# Reading a Nanobody Interface: A Lysine Beside a Nonpolar Helix

The most distinctive feature of this site is a lysine on a loop, right next to a helix face lined with leucine and valine. A binder here has to satisfy a positive charge and a nonpolar surface side by side. The target is a Rha family transcriptional regulator from Pseudomonadaceae, and the binder is a nanobody. Everything below, structures and outcomes alike, comes from computer modelling and has not been tested at the bench.

Target sequence: MEQVHRAIHEAVLEAGPKQLAHLMGMSHTALLNRSNPNDDSHRLNLEQFLQILVHSKNVEPLEHLANTLGYALVPQARPASKNLIEALVHLAAEYGDVSRLVHDALADGRVSPFEKANIQKEIGHVRQSLLVLEESVKAA

Starting nanobody: EVQLQASGGGLVQAGGSLRLSCAASRSISDFILVGWYRQAPGKQRELVASIILEWTKTYPDSVKGRFAISRDNAENTVYLQMNSLKPEDTAVYYCNTMDYRRRDFWGQGTQVTVSS

In silico complex, binder last:
């Protein structure tokens, strides 16, 4: 927990405590006191902790907290949404590309290492297109 | 790229109400944070209201109980209902969003003037 408290303090200092306090809607003094690792009488609540992570654009306090509990923090892919029809059409096109690559590879009787790599790459494009479609459904 | 269009400002007498709107060019479900900030002449931009993760609302004490932020995902619009307005609420009001990669987007401000 000491590393977490120091990481919070450093995130506040690096973001600029005055500016961060204005972004969070709290006083400069209160922010400094509550983010001070040596101040037992002033503590951040959960919402203030979240606001520091978001506004400082620094997730190191969360990463240290996860590491303390035996977990690693892994960034998630979250692509921007698109028009729902556009997302669907793009997914269909990418799926068609996979089908074509597989068909062409099997026409030669064997799937070469180069063809395997290309098929896997195109599978990755399908996966990305599915994520875009998923976000686009949420946005509709 | 995101464009934010703030509207609904104007001149109002103390004790009155205004509703600000911020229309986004992209779905507001794409954003971890939506919010309203204000800046009076010679002062730093300060938080007025924010929503983080669609439900964590934050207000400074100066507006708590008088202002309410809301979002309408179907209309891609963020609202600020401002009640019991005071002359000290006079400022340019800016809407702001932040995506999940922590990129900030700011709208053009809308002027709110509260006369005594």

Residues are numbered sequentially along each chain, so the nanobody positions do not follow a standard antibody scheme.

The lysine is the target's Lys57. In the starting design, the binder's Asp104 forms a salt bridge with it and the binder's Arg102 packs against it, both from CDR3. CDR2 covers the helix: Ile52 touches the target's Leu50, Gln51 and Val54, Leu53 touches Leu50, Thr56 touches Glu47, and Thr58 hydrogen-bonds to Gln51. From CDR1, Leu33 rests on Val54. Each round below changes the template, meaning the best design so far, and is compared with it.

## From the helix face to the Lys57 loop

The opening round tests I52N, in the middle of CDR2. With I52N in place, the binder appears to underperform the template in the model, which therefore stays as it is. Ile52 lies against the target's Leu50, Gln51 and Val54, whereas the model finds no reliable placement for Asn52. A likely reason is that a polar amide is a poor replacement for a nonpolar side chain next to leucine and valine.

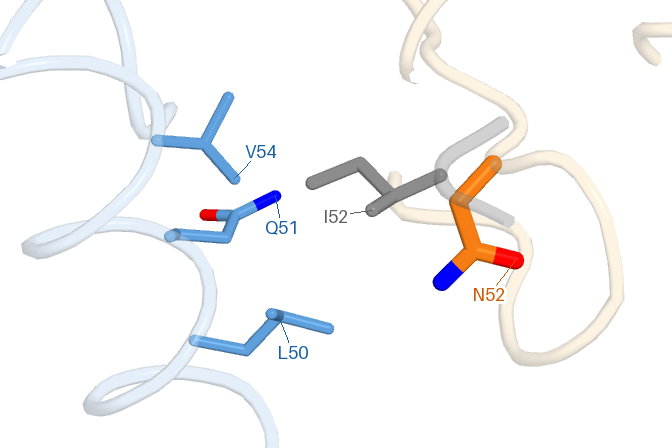
Close-up of I52N, with the old side chain gray, the new one orange and the target's Leu50, Gln51 and Val54 blue; the variant is laid onto the earlier design's pose. Here and below, any dashes link polar atoms that lie close in one sampled model; only those that persist from model to model count as bonds in the text.

The next round moves to CDR3 with R102F. Note on R102F: predicted binding goes up, and the mutation joins the template. Arg102 packs on the target's Lys57. Phe102 also packs there, reaches Val59, and makes a hydrogen bond to Lys57 through its own backbone. Elsewhere, the binder's Asp30 loses its hydrogen bonds to Ser81, and Leu47 loses a backbone pairing with His22. The gain probably reflects trading a positive charge beside a lysine for a nonpolar ring that can also use the valine.

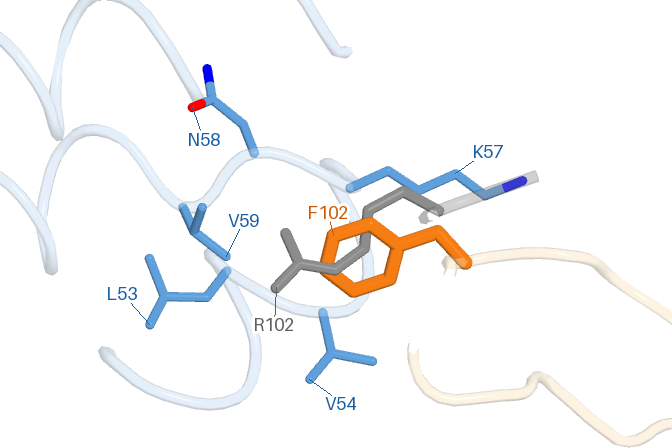
Close-up of R102F, with the target's Leu53, Val54, Lys57, Asn58 and Val59.

Now three mutations arrive together: L33V in CDR1, and I52L and T58G in CDR2. Binding affinity following this trio turns out much lower by prediction, so the template is kept. In the template, Leu33 packs on the target's Val54, Ile52 covers Leu50, Gln51, Val54 and His55, and Thr58 packs on Met24 and hydrogen-bonds to Gln51. None of the three replacements settles into a dependable position. Glycine has no side chain with which to keep the Gln51 bond, which may contribute, but the round cannot divide the blame.

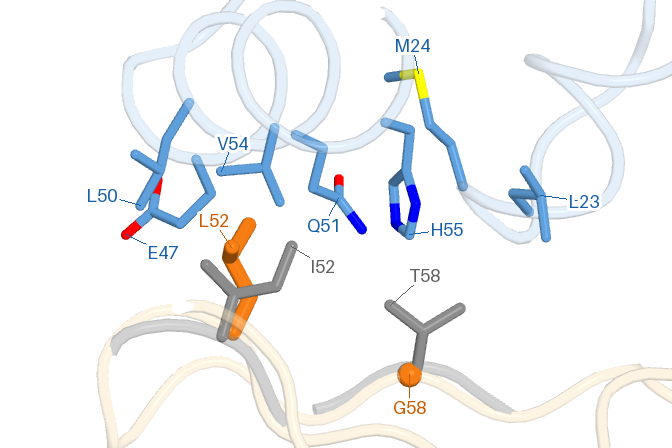
Close-up of I52L and T58G, with the target's Leu23, Met24, Glu47, Leu50, Gln51, Val54 and His55; the variant is laid onto the earlier design's pose.

The following round combines D30N in CDR1 with F102A and D104E in CDR3. In the D30N, F102A, D104E variant, recognition of the target is predicted to be far poorer than in the template, which stands. Asp30 has no lasting contact to lose at this stage. Phe102 and Asp104 both engage Lys57, and the model cannot place their replacements with confidence. Alanine lacks the ring that covers Lys57 and Val59, a plausible part of the loss. Glutamate keeps the negative charge on a longer side chain, and its separate effect is unknown.

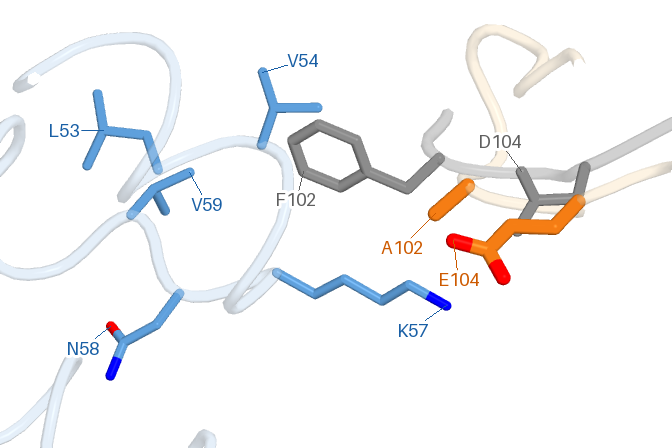
Close-up of F102A and D104E, with the target's Leu53, Val54, Lys57, Asn58 and Val59.

## The Glu47 edge and the outer rim

At the far end of CDR2, the mutation is T56I. Once T56I is in the sequence, affinity is expected to be higher, and isoleucine is carried forward. Thr56 packs on the target's Glu47 and Gln51. Ile56 keeps both contacts and adds Leu50. The larger nonpolar side chain probably helps by covering more of that leucine.

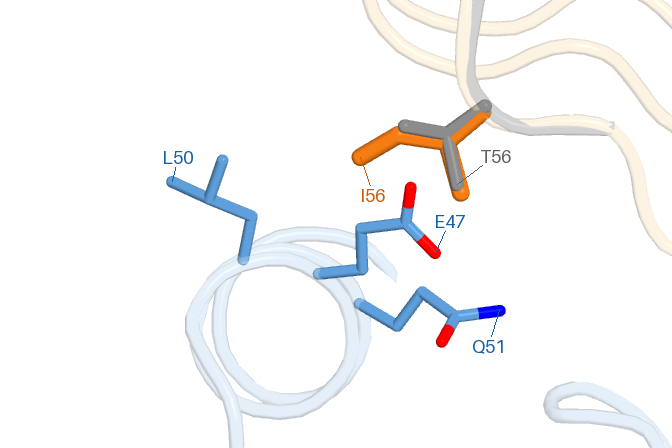
Close-up of T56I, with the target's Glu47, Leu50 and Gln51; the old binder is laid onto the new pose.

S29Q, in CDR1, is next. With S29Q in place, the binder appears to match the template in the model, and the template is left alone. Neither Ser29 nor Gln29 holds a steady contact with the target. A position that sits off the interface would be expected to have little influence.

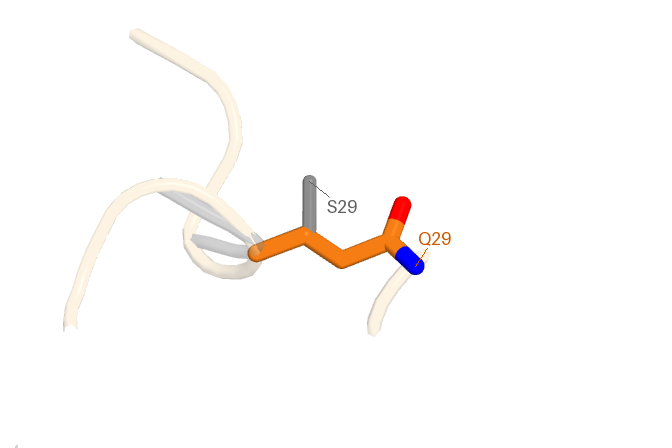
Close-up of S29Q, where no target residue is close enough to be drawn.

Y100Q changes a CDR3 residue near the target's Arg78. Note on Y100Q: predicted binding stays put, and so does the template. Tyr100 touches Arg78 in the starting design but has no steady contact in the current template. Gln100 gains a hydrogen bond to Arg78, and the binder's Trp55 now packs on Leu50. The contacts do not explain why these additions bring no predicted benefit.

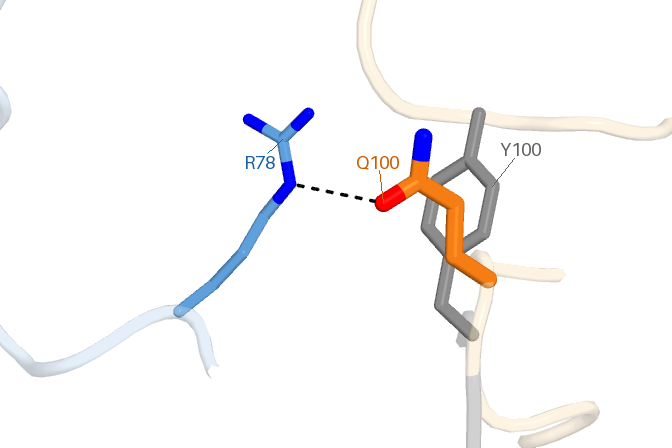
Close-up of Y100Q, with the target's Arg78.

## CDR2 and CDR3 across the site

This round joins I52Y and T58V in CDR2 with Y100E in CDR3. Binding affinity following the three mutations turns out lower by prediction, and the template is unchanged. Tyr52 touches Leu50, Gln51, Val54 and His55, and hydrogen-bonds to Gln51 and His55, more than Ile52 manages. Val58, however, gives up Thr58's hydrogen bond to Gln51 and its contact with Met24. Glu100 packs on Arg78 but lies near the target's Glu135, a like charge. Around them, the binder's Tyr37 and Gln44 gain hydrogen bonds to Leu23 and His22, while Ile56 loses Leu50 and Gln51. These losses may outweigh the gains, though no single mutation can be held responsible.

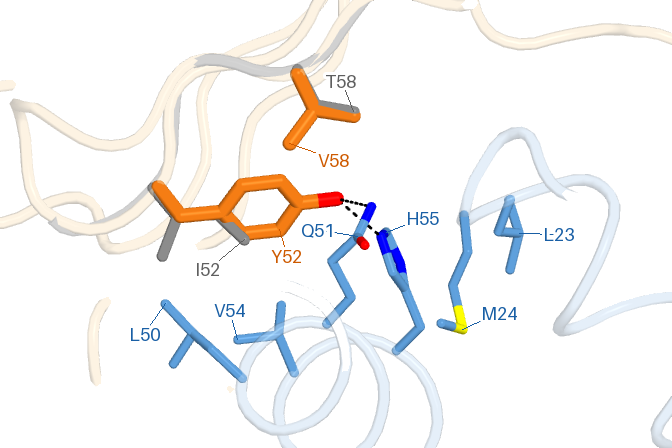
Close-up of I52Y and T58V, with the target's Leu23, Met24, Leu50, Gln51, Val54 and His55; the old binder is laid onto the new pose.

I56T, R101N and F102G come next as a group. In this variant, recognition of the target is predicted to be poorer than in the template, which remains in use. Thr56 keeps Glu47 but loses Leu50 and Gln51. Asn101 makes only a marginal contact with Arg78. Gly102 retains the backbone hydrogen bond to Lys57 but loses all the packing of the phenylalanine ring. The binder also shifts, and Asp30 regains its bonds to Ser81. Less nonpolar cover at 56 and 102 is a reasonable explanation, but the two are not separated.

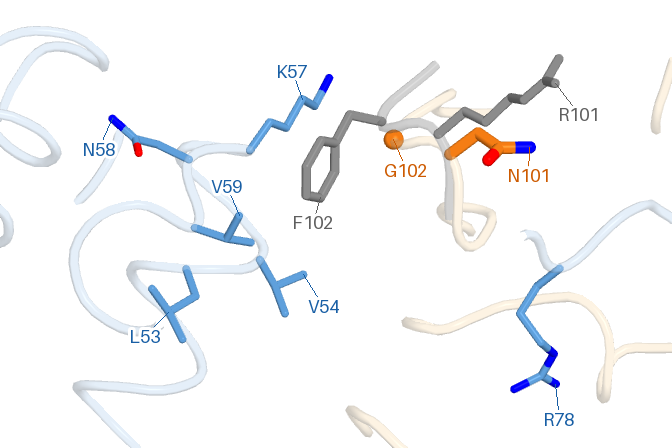
Close-up of R101N and F102G, with the target's Leu53, Val54, Lys57, Asn58, Val59 and Arg78.

L33T, F102Y and D104A form the next set. Once they are in the sequence, affinity is expected to be much lower, and the template holds. Thr33 keeps only a faint contact with Val54. Tyr102 still packs on Lys57 but loses Val59 and the backbone hydrogen bond. Ala104 cannot form the salt bridge to Lys57, because it carries no charge. That last change is a strong suspect, yet the three mutations are tested only together.

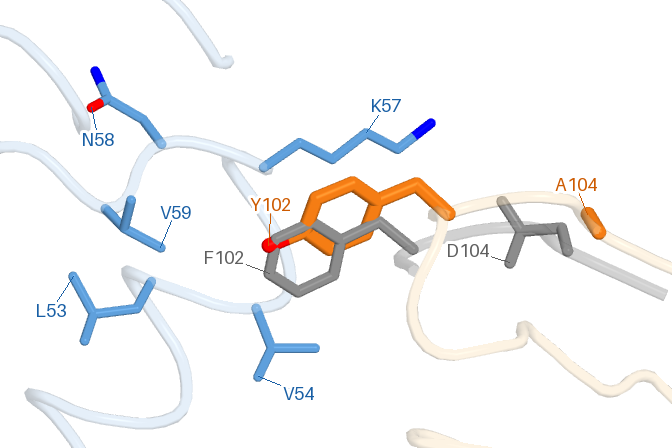
Close-up of F102Y and D104A, with the target's Leu53, Val54, Lys57, Asn58 and Val59.

Position 100 returns with Y100I. With Y100I in place, the binder appears to match the template in the model, so nothing is carried forward. Tyr100 and Ile100 both lack a steady contact with the target, which fits the lack of change.

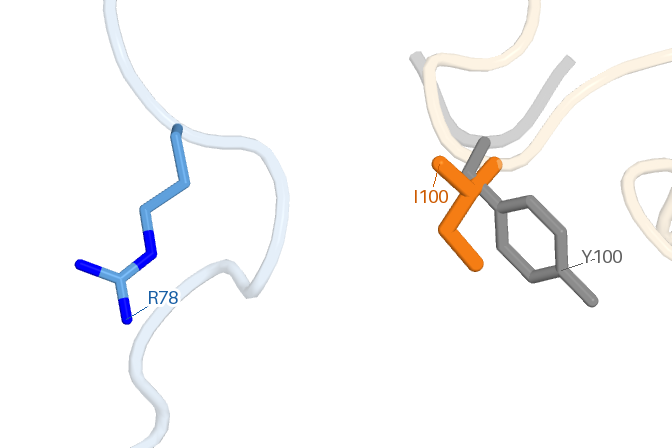
Close-up of Y100I, with the target's Arg78.

T58S in CDR2 is then combined with Y100T and F102N in CDR3. Note on this trio: predicted binding goes down by a wide margin, and the template stays. Ser58 keeps the hydrogen bond to Gln51 but loses Met24. Thr100, like Tyr100, makes no steady contact. Asn102 keeps its backbone bond to Lys57 and packs on that residue, but no longer reaches Val59. Lost nonpolar contact may contribute, although the contacts alone do not account for so large a drop.

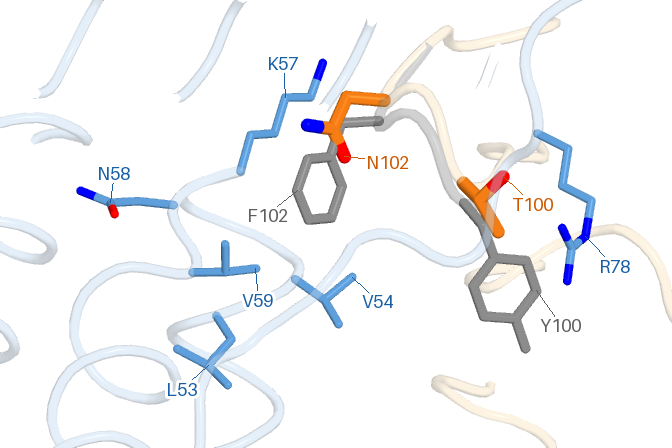
Close-up of Y100T and F102N, with the target's Leu53, Val54, Lys57, Asn58, Val59 and Arg78.

## Around Val54 and His55

M98Y places an aromatic residue in CDR3. Binding affinity following M98Y turns out lower by prediction, and methionine is retained. Met98 packs on the target's Lys57. Tyr98 instead packs on Val54 and His55 and hydrogen-bonds to His55. The binder shifts, however, and Ile52 loses its own contacts with Val54 and His55. The bulkier ring may be taking up surface that Ile52 was using.

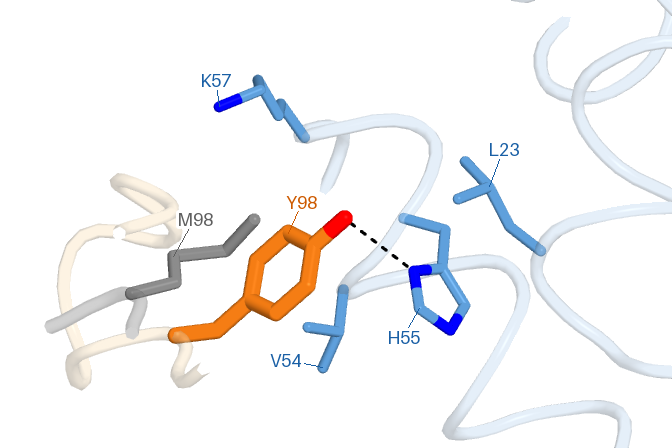
Close-up of M98Y, with the target's Leu23, Val54, His55 and Lys57.

I52Q returns to the centre of CDR2. In the I52Q variant, recognition of the target is predicted to be poorer than in the template, which is kept. Ile52 packs on Gln51, Val54 and His55. Gln52 hydrogen-bonds to Gln51 and His55 and still packs on His55, but it leaves Val54. The neighbouring Leu53 picks up Val54. The new polar bonds apparently do not repay the lost nonpolar contact.

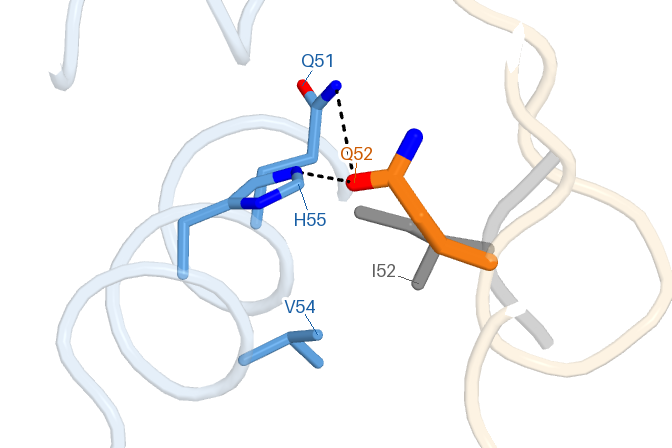
Close-up of I52Q, with the target's Gln51, Val54 and His55.

Y100K puts a positive charge in the part of CDR3 nearest Arg78. Once Y100K is in the sequence, affinity is expected to be unchanged, and the template does not move. Lys100 has no steady contact, just like Tyr100, although Trp55 gains packing on Leu50. With no steady contact at 100 before or after, a small effect is unsurprising.

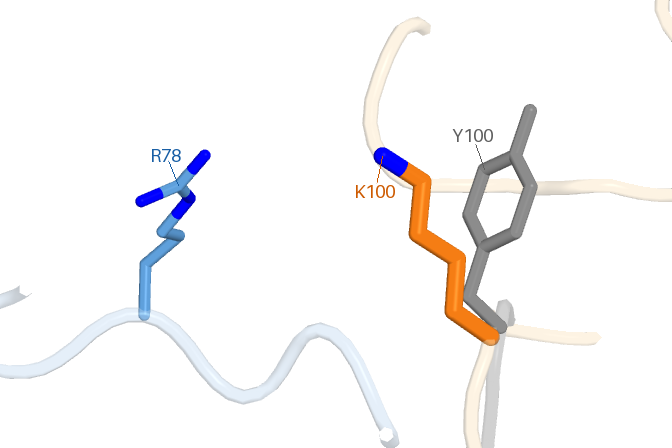
Close-up of Y100K, with the target's Arg78.

I52S shrinks the same CDR2 position. With I52S in place, the binder appears to underperform the template in the model, and isoleucine stays. Ser52 hydrogen-bonds to Gln51 but no longer packs on Val54 or His55. New contacts appear from Arg26, Ser27 and Leu53, without rescuing the prediction. A small polar side chain probably leaves too little nonpolar surface here.

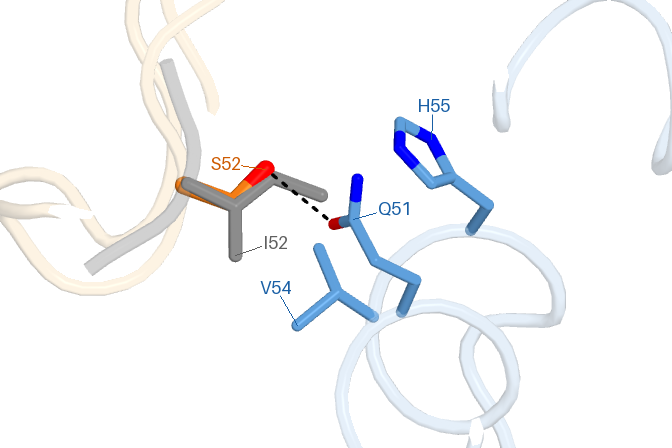
Close-up of I52S, with the target's Gln51, Val54 and His55.

I52V is now tested alongside M98R and Y100Q. Note on this combination: predicted binding goes up, and all three mutations enter the template. Val52 keeps Ile52's contacts with Gln51, Val54 and His55. Arg98 hydrogen-bonds through its side chain to the backbone of Val54 and His55, and packs on Lys57 despite the like charge. Gln100 makes no steady contact. Trp55 gains Leu50, Leu53 gains Val54, and Leu33 moves from Val54 to His55. The new Arg98 bonds are a plausible source of the gain, but I52V and M98R are never tested alone.

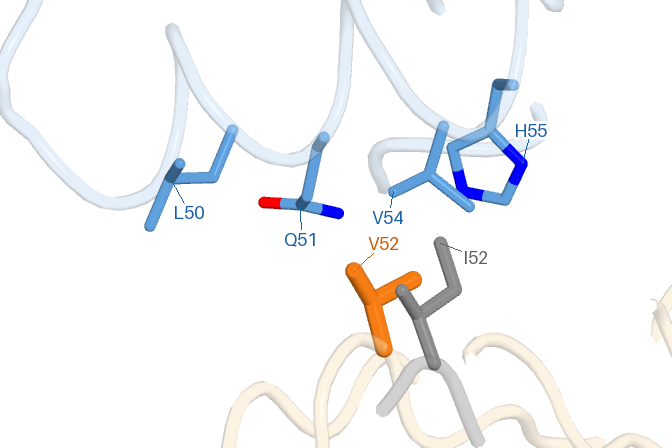
Close-up of I52V, with the target's Leu50, Gln51, Val54 and His55.

This template is the overall best design. It carries I52V, T56I, M98R, Y100Q and R102F, and is predicted to bind far better than the starting nanobody, with moderate confidence in the modelled interface.

Final nanobody: EVQLQASGGGLVQAGGSLRLSCAASRSISDFILVGWYRQAPGKQRELVASIVLEWIKTYPDSVKGRFAISRDNAENTVYLQMNSLKPEDTAVYYCNTRDQRFRDFWGQGTQVTVSS

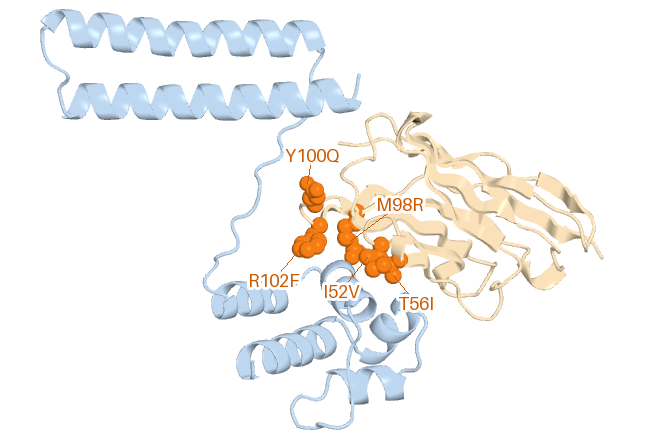
The whole final complex, with the target pale blue, the binder pale orange and the side chains that differ from the start shown as orange spheres.

## What this target wants from a binder

The predictions favor a nonpolar CDR2 over the helix and a CDR3 matched to Lys57. At binder position 52, they favor a compact, branched nonpolar residue: asparagine, glutamine and serine each lower predicted binding on their own. Valine belongs to a successful combination, while leucine and tyrosine appear only in unsuccessful ones. At 56, isoleucine is preferred to threonine, with added contact to Leu50.

At 102, phenylalanine is preferred to arginine, covering both Lys57 and Val59. Alanine, glycine, tyrosine and asparagine all occur in weaker combinations, so their individual costs remain uncertain. Aspartate at 104 supplies the salt bridge to Lys57, and threonine at 58 combines a hydrogen bond to Gln51 with packing on Met24. Both are sensible to keep, as is leucine at 33, though their replacements are tested only in groups.

At 98, arginine is promising because it can reach the backbone of Val54 and His55, but its separate contribution is unproven. Tyrosine there is disfavored. Position 100 is permissive: glutamine, isoleucine and lysine each leave the prediction about level. Position 29 likewise tolerates glutamine.

The main thing to avoid is exchanging nonpolar cover on the helix for a new hydrogen bond. At position 52, glutamine and serine both make such bonds, and both are still predicted to bind less well.